The target was a hybrid sensor histidine kinase/response regulator from Dankookia rubra.

Target sequence: MGGGITVESTLGKGSRFRVRLPFGPAEALAEPPINPPAEIPGPAPLAVLVADDSRANLGLMQAYLCRAGHRVVTGASGDEAVAAAEAERFDVILLDLNMPSLDGPGAVRLIRNGTGPNRRTPILALTAGAEEADRVRALASGMDAYLIKPIGEAGLARALAAALTAREMAG

Starting minibinder sequence: SEEENMSEEEKEEIVFEIIFEFEDGDKVELKIAMSPKNARKFRRNLPYYLRMFARAMEAAARRAEERRRGQ

Backbone model:
């Protein structure tokens, strides 16, 4: 089998699935997709807000997203993220969990409880690690999903696609 | 949403953790918190939803690669 699924259960909680995807050139073409899983994805540009306290990370993600045709607004803190989210509507908001002054969970709370145009916008936590405390904080704050921060351009594109697909399933 | 009748004794979040591993070494971890109702739907149709995620990510990565090659 080119891929596999591993299931781990937590008492009274959801399950953990590990899916191995064969994306090698020959093997990726050996199993054509059978059905349209999501509507043909947005070649349409997205408006994306990205907040991270690292200027290097912001610049890199902005470059990747702009190359993909998206409009990107950046913030270096939770406060800047909230201000941007109050000023205009975004299709997706990506927030690092750990930022100075107002962290990601704090920013989510303000955006969801405020009067701005992003109360229902998908808000995704991005983090570098599998730290349990960060997962708990993100989920408790009401974020729609928690994603491990990708390193490359294709990884960022994958993460964005996963986030949008999860939004369709949530509601 | 007003339809969310969140009584304190029913406040449950069902968390699914999905780790997609790609042959090029990339990894996408997705954690989704959902209501028990949605979790039941997700679990009942798990293979379908996992394929939806995989197809979306593959298409996005392919588009990113095509842009790099000048397409």
């Amino acid at each position: 089998m080119g891929g596999g699924i591993t299931v781990e259960s937590t008492l009274g909680k959801g399950s953990r699935f590990r899916v191995r995807l064969p994306f090698g050139p020959a093997e990726a073409l050996a199993e054509p997709p059978i059905n349209p899983p999501a509507e043909i994805p947005g070649p349409a540009p997205l408006a994306v807000l990205v907040a991270d306290d690292s200027r290097a990370n912001l610049g890199l993600m902005q470059a990747y997203l702009c190359r993909a045709g998206h409009r990107v607004v950046t913030g270096a803190s939770g406060d800047e993220a909230v201000a941007a989210a109050e000023a205009e509507r975004f299709d997706v908001i990506l927030l690092d969990l750990n930022m100075p002054s107002l962290d990601g969970p704090g920013a989510v709370r303000l955006i969801r409880n405020g009067t701005g145009p992003n109360r229902r916008t998908p808000i995704l936590a991005l983090t570098a690690g599998a730290e349990e405390a960060d997962r708990v904080r993100a989920l408790a704050s009401g974020m729609d999903a928690y994603l491990i921060k990708p390193i490359g351009e294709a990884g960022l594109a994958r993460a964005l696609a996963a986030a949008l697909t999860a939004r369709e399933m949530a509601g | 949403s007003e339809e969310e009748n969140m009584s304190e004794e029913e406040k449950e979040e069902i968390v699914f953790e999905i780790i997609f591993e790609f042959e090029d070494g990339d990894k996408v971890e997705l954690k989704i918190a959902m209501s028990p109702k949605n979790a039941r739907k997700f679990r009942r149709n798990l293979p379908y939803y996992l394929r939806m995620f995989a197809r979306a990510m593959e298409a996005a990565a392919r588009r990113a690669e095509e842009r790099r090659r000048g397409q």

All structures and binding outcomes described here came from computation, not experiment.

Trial 1 introduced A54->V + A61->H into the second helix of the starting design, which served as the initial reference. The alanines lay against target L21 and R158, respectively. The variant scored below the reference and was set aside. Both new residues kept those partners, with V54 also reaching target L29 and H61 reaching target F23 and A154. The added bulk may have fitted poorly despite the extra contacts.

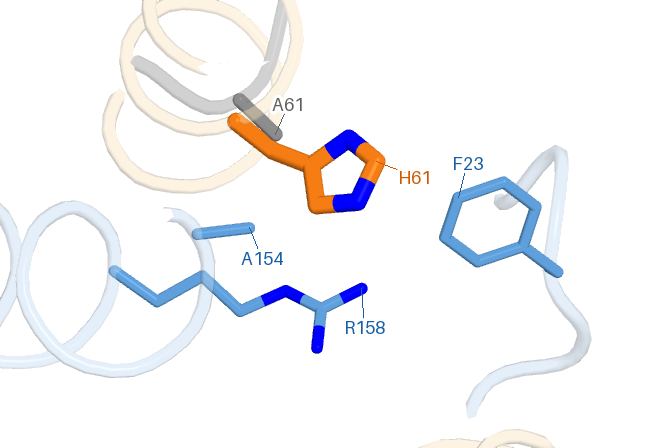
Binder A61->H with target F23, A154 and R158, showing the old side chain in gray, the new one in orange and target residues in blue. Only one of the repeated predictions is pictured each time, with dashes for its possible hydrogen bonds; a bond that most other predictions lack is treated as absent in the text.

Trial 2 made F20->I + E21->F in the first strand. Binder F20 touched target V19 and L21, while E21 formed backbone hydrogen bonds with both and a salt bridge with target R18. The mutations were predicted to destabilize the complex and were dropped. I20 only grazed V19, and F21 rested on target R18 and R20 without the former polar bonds, a likely cost.

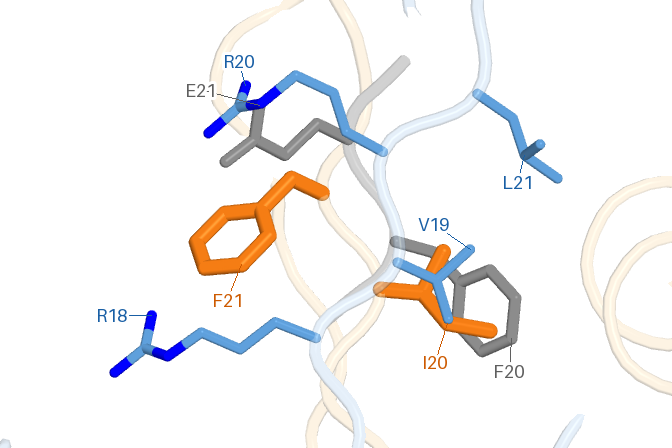
Binder F20->I + E21->F with target R18, V19, R20 and L21.

Trial 3 combined I19->K + E23->P + E29->N. In the binder's first strand, I19 touched target R18 and paired with the backbone of target F17 and V19. Loop residue E23 bonded to the backbone of target L21 and touched P22, while second-strand E29 skimmed target R135 and Y146. The variant scored about level with the reference, which stayed. K19 kept its pairing but brought like charge near R18, P23 lost its hydrogen bond, and N29 gained a backbone bond to Y146. Gains and losses may have cancelled.

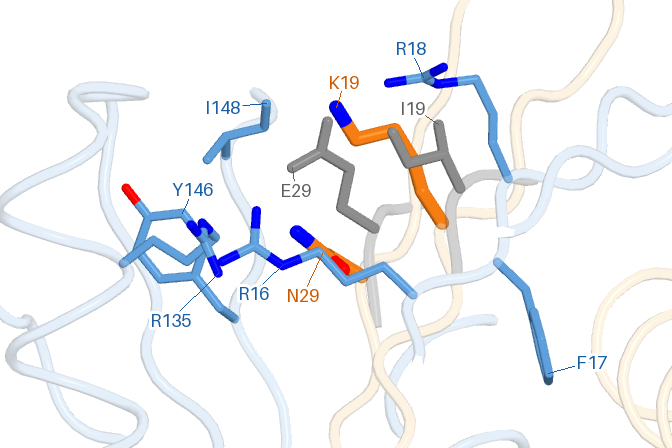
Binder I19->K + E29->N with target residues including R18, R135 and Y146.

Trial 4 tested F22->L + E23->D. Ending the binder's first strand, F22 contacted target L21, F23 and R158, beside E23 and its backbone bond to L21. This pair scored below the reference and was discarded. L22 retained only R158, while D23 exchanged its earlier contacts for target F23 and a salt bridge to R158. That bridge apparently could not replace the lost aromatic packing and backbone bond.

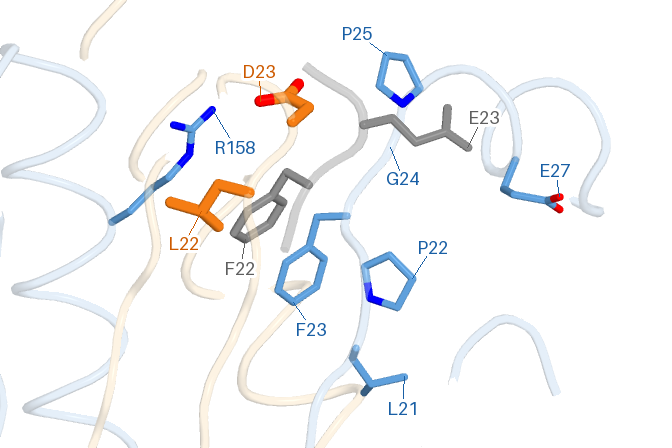
Binder F22->L + E23->D with target residues including L21, P22, F23 and R158.

Trial 5 brought together V15->T + I18->L + R63->Q. In the binder's first strand, V15 brushed target G14 and S15 and I18 met target F17, while helical R63 touched target P43. Predicted stability was essentially unchanged, and the reference stood. T15 gained a backbone bond to S15, L18 kept F17, and Q63 lost steady contact, suggesting an even trade.

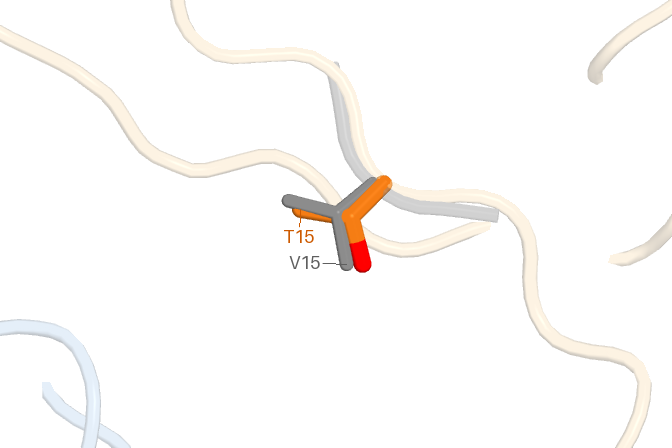
Binder V15->T, with the old binder overlaid on the new pose and no target residue near enough to draw.

Trial 6 removed two charges through E17->Q + D24->T. First-strand E17 paired with the backbone of target S15 and F17 and formed salt bridges with target R16 and R135. Loop residue D24 bridged to target R158. The variant scored far below the reference and was rejected. Q17 preserved the backbone pairing, but the salt bridges vanished and T24 held no steady contact. Lost charge pairing was the likely cause, though neither mutation was tested alone.

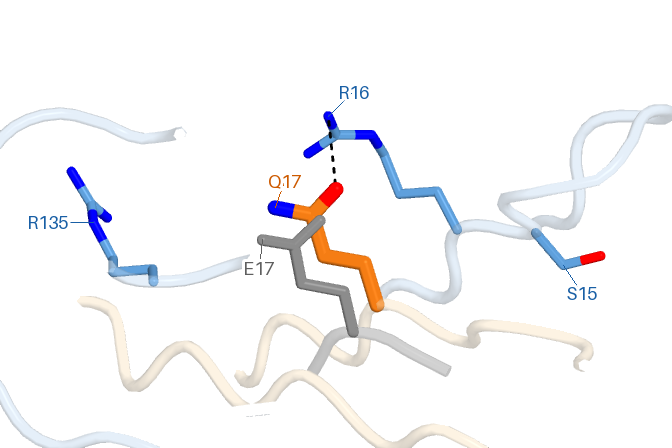
Binder E17->Q with target S15, R16 and R135.

Trial 7 applied I19->E + N38->R + M57->A. Binder I19 lay against target R18, and in the second helix N38 grazed target M169 and A170 while M57 covered target R158 and A162. The set was predicted to destabilize the complex and was not kept. E19 formed a salt bridge with R18, and R38 bonded to the backbone of M169 and A170. However, both A57 and binder F53 lost A162, so thinner helix packing may have outweighed the polar gains.

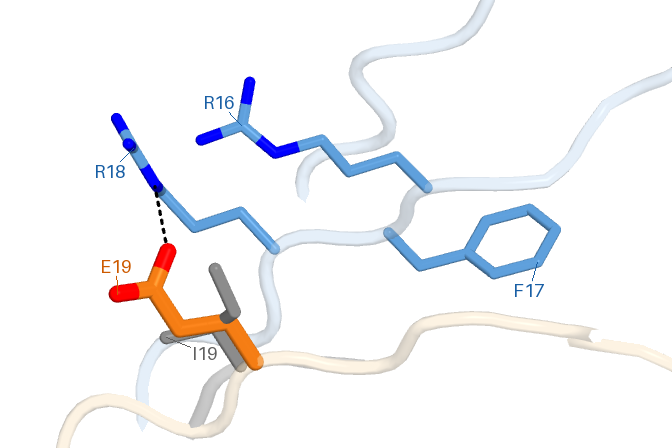
Binder I19->E with target R16, F17 and R18.

Trial 8 made I19->K + A60->G + R63->Q, at binder residues that touched target R18, A157 and P43, respectively. It scored below the reference, which remained in place. The pose shifted, with K19 near the like-charged R18, G60 scarcely reaching A157, and Q63 disengaged. Because the other two mutations had appeared in neutral trials, suspicion fell on glycine, which offers no side chain and tends to loosen helices.

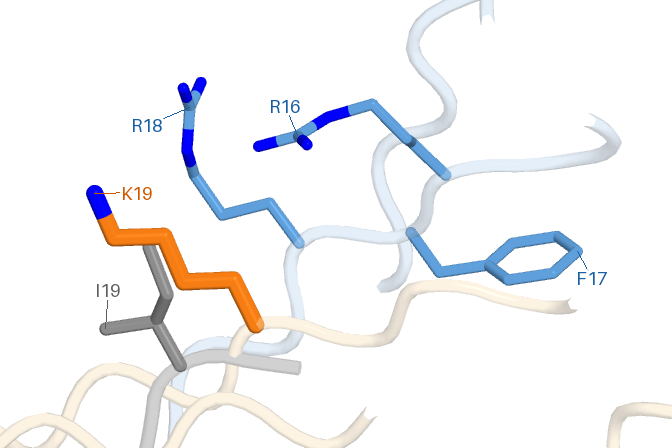
Binder I19->K with target R16, F17 and R18.

Trial 9 paired I19->S + R67->N. Binder I19 ran alongside target F17, R18 and V19, and binder R67, late in the second helix, touched target R67 and A68. The variant scored on a par with the reference and did not replace it. S19 kept only the backbone bond to V19, and N67 only target R67. Neither original side chain seemed essential.

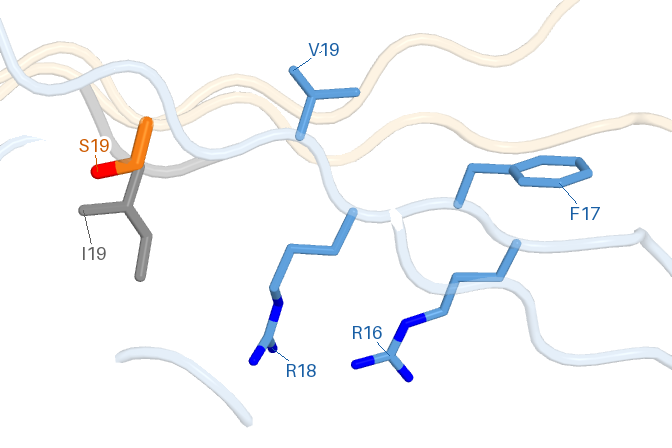
Binder I19->S with target R16, F17, R18 and V19.

Trial 10 altered the second helix with F53->L + A64->K. Binder F53 nestled among target A162, T165, A166 and M169, whereas A64 lightly met target A154 and A157. The mutations were predicted to destabilize the complex greatly and were abandoned. L53 kept the same partners, and K64 lay against target E153 and A154, so the contacts did not explain the drop. Leucine may have filled this largely nonpolar patch less well than a broad ring.

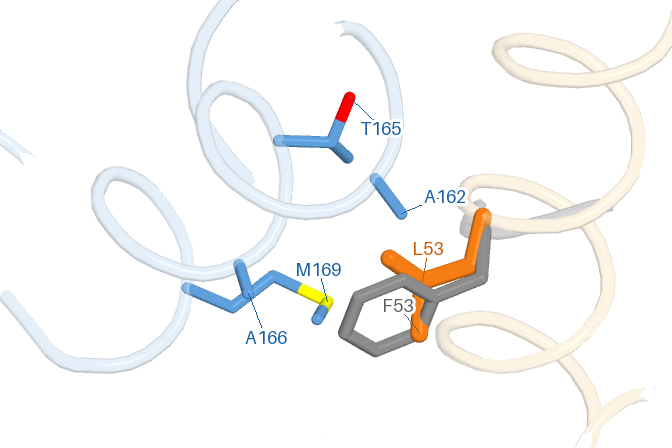
Binder F53->L with target A162, T165, A166 and M169.

Trial 11 examined I19->E + F53->Y, replacing the binder residues that rested on target R18 and on the helical patch from A162 to M169. The pair scored below the reference and was dropped. E19 again bridged to R18, but Y53 lost A162. The added hydroxyl plausibly prevented the ring from seating as before.

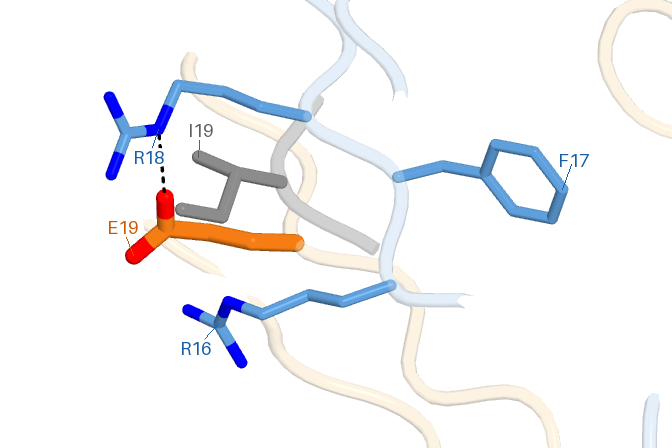
Binder I19->E beside target R16, F17 and R18.

Trial 12 introduced F53->Q + R67->M. Binder F53 occupied that same patch, and binder R67 met target R67 and A68. Destabilization was predicted, so the reference was retained. M67 kept both partners, while Q53 bonded to the backbone of target A162 and touched T165 and M169 but lost A166. Binder E17 also lost its bridge to target R16. A polar amide was probably a poor substitute for the phenyl ring.

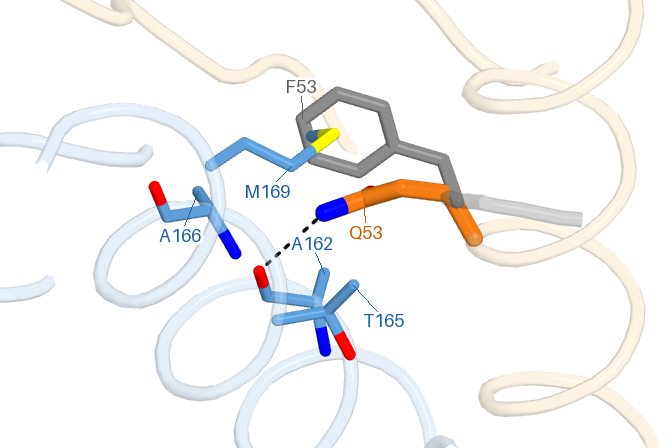
Binder F53->Q with target A162, T165, A166 and M169.

Trial 13 combined K31->W + R55->N + A61->E. Second-strand K31 brushed target D144 and A145, helical R55 had no steady partner, and A61 touched target R158. The variant scored about the same as the reference and was not adopted. W31 spread over target residues including R135, L139 and Y146 and formed a backbone bond with D144. N55 grazed target P37, and E61 made a salt bridge to R158. These richer contacts left the lack of improvement unexplained.

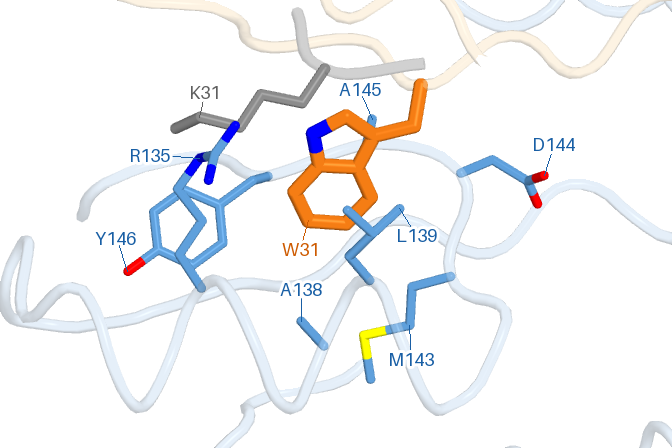
Binder K31->W with target residues including R135, L139, D144 and Y146.

Trial 14 changed the second strand with D26->N + E29->F. Binder D26 formed a salt bridge with target R158, and E29 only skimmed target R135 and Y146. The variant scored above the reference and took its place, carrying both mutations forward. N26 held R158 through a hydrogen bond, while F29 paired with the backbone of Y146 and lay against target Y146 and I148. Since N29 had made that backbone bond in a neutral trial, hydrophobic packing was a plausible source of the gain, although N26 could have contributed.

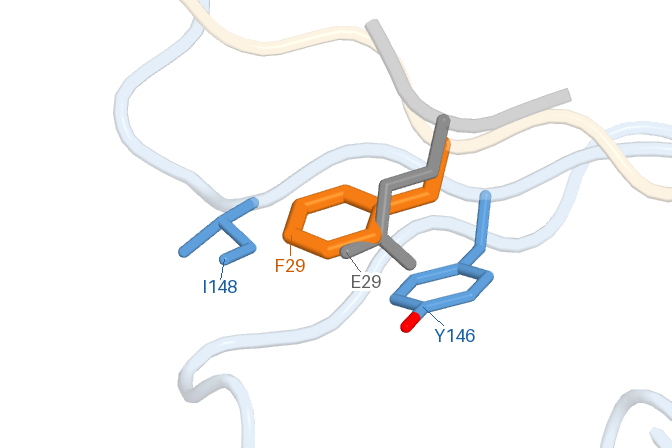
Binder E29->F with target Y146 and I148, the old binder overlaid on the new pose.

Trial 15 made V15->T + E17->L + E21->D in the first strand. In the new reference, binder V15 and E21 had no steady target contact, and E17 retained only its bridge to target R135. The mutations were predicted to stabilize the complex, and all were kept. T15 remained unengaged, L17 settled against target L139, and D21 formed a salt bridge with target R18. Either new interaction might have helped, and an acid at binder position 17 appeared dispensable in this setting.

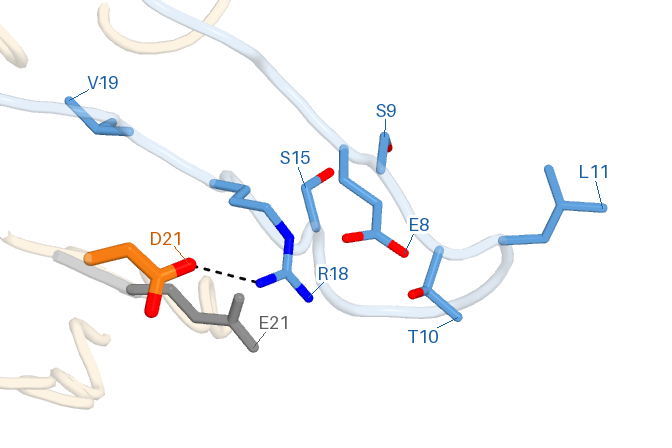
Binder E21->D with target residues including S15, R18 and V19.

The best design overall carried V15->T + E17->L + E21->D + D26->N + E29->F. It scored above the starting design, and its interface was modelled with confidence.

Final sequence: SEEENMSEEEKEEITFLIIFDFEDGNKVFLKIAMSPKNARKFRRNLPYYLRMFARAMEAAARRAEERRRGQ

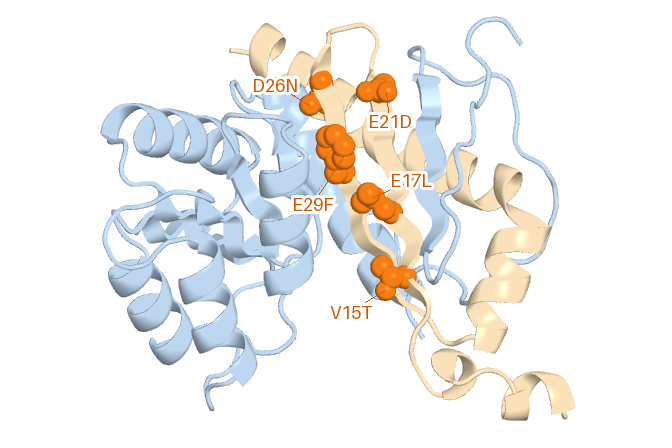
The final complex, with the target pale blue, the binder pale orange and the mutated side chains as orange spheres.

For this target, the predictions favored a binder helix laid against the target helix spanning A157 to M169. Phenylalanine suited binder position 53, supported by methionine at 57 and alanine at 60. Around target R158, they favored aromatic F22, acidic D24 and a hydrogen-bonding residue such as N26. On the binder's strands, the preferred combination placed an aromatic ring at 29 against target Y146 and I148, leucine at 17 against target L139, and an acid at 21 opposite target R18. Binder positions 19, 63 and 67 appeared more tolerant.

The changes to avoid, all inferred from combined mutations, were replacing F53 with leucine, tyrosine or glutamine, shrinking binder F22, M57 or A60, and exchanging the acids at 17 and 24 together for neutral polar residues. Extra contacts alone did not reliably improve predicted binding, and the designs that advanced added well-matched ones while keeping these central side chains.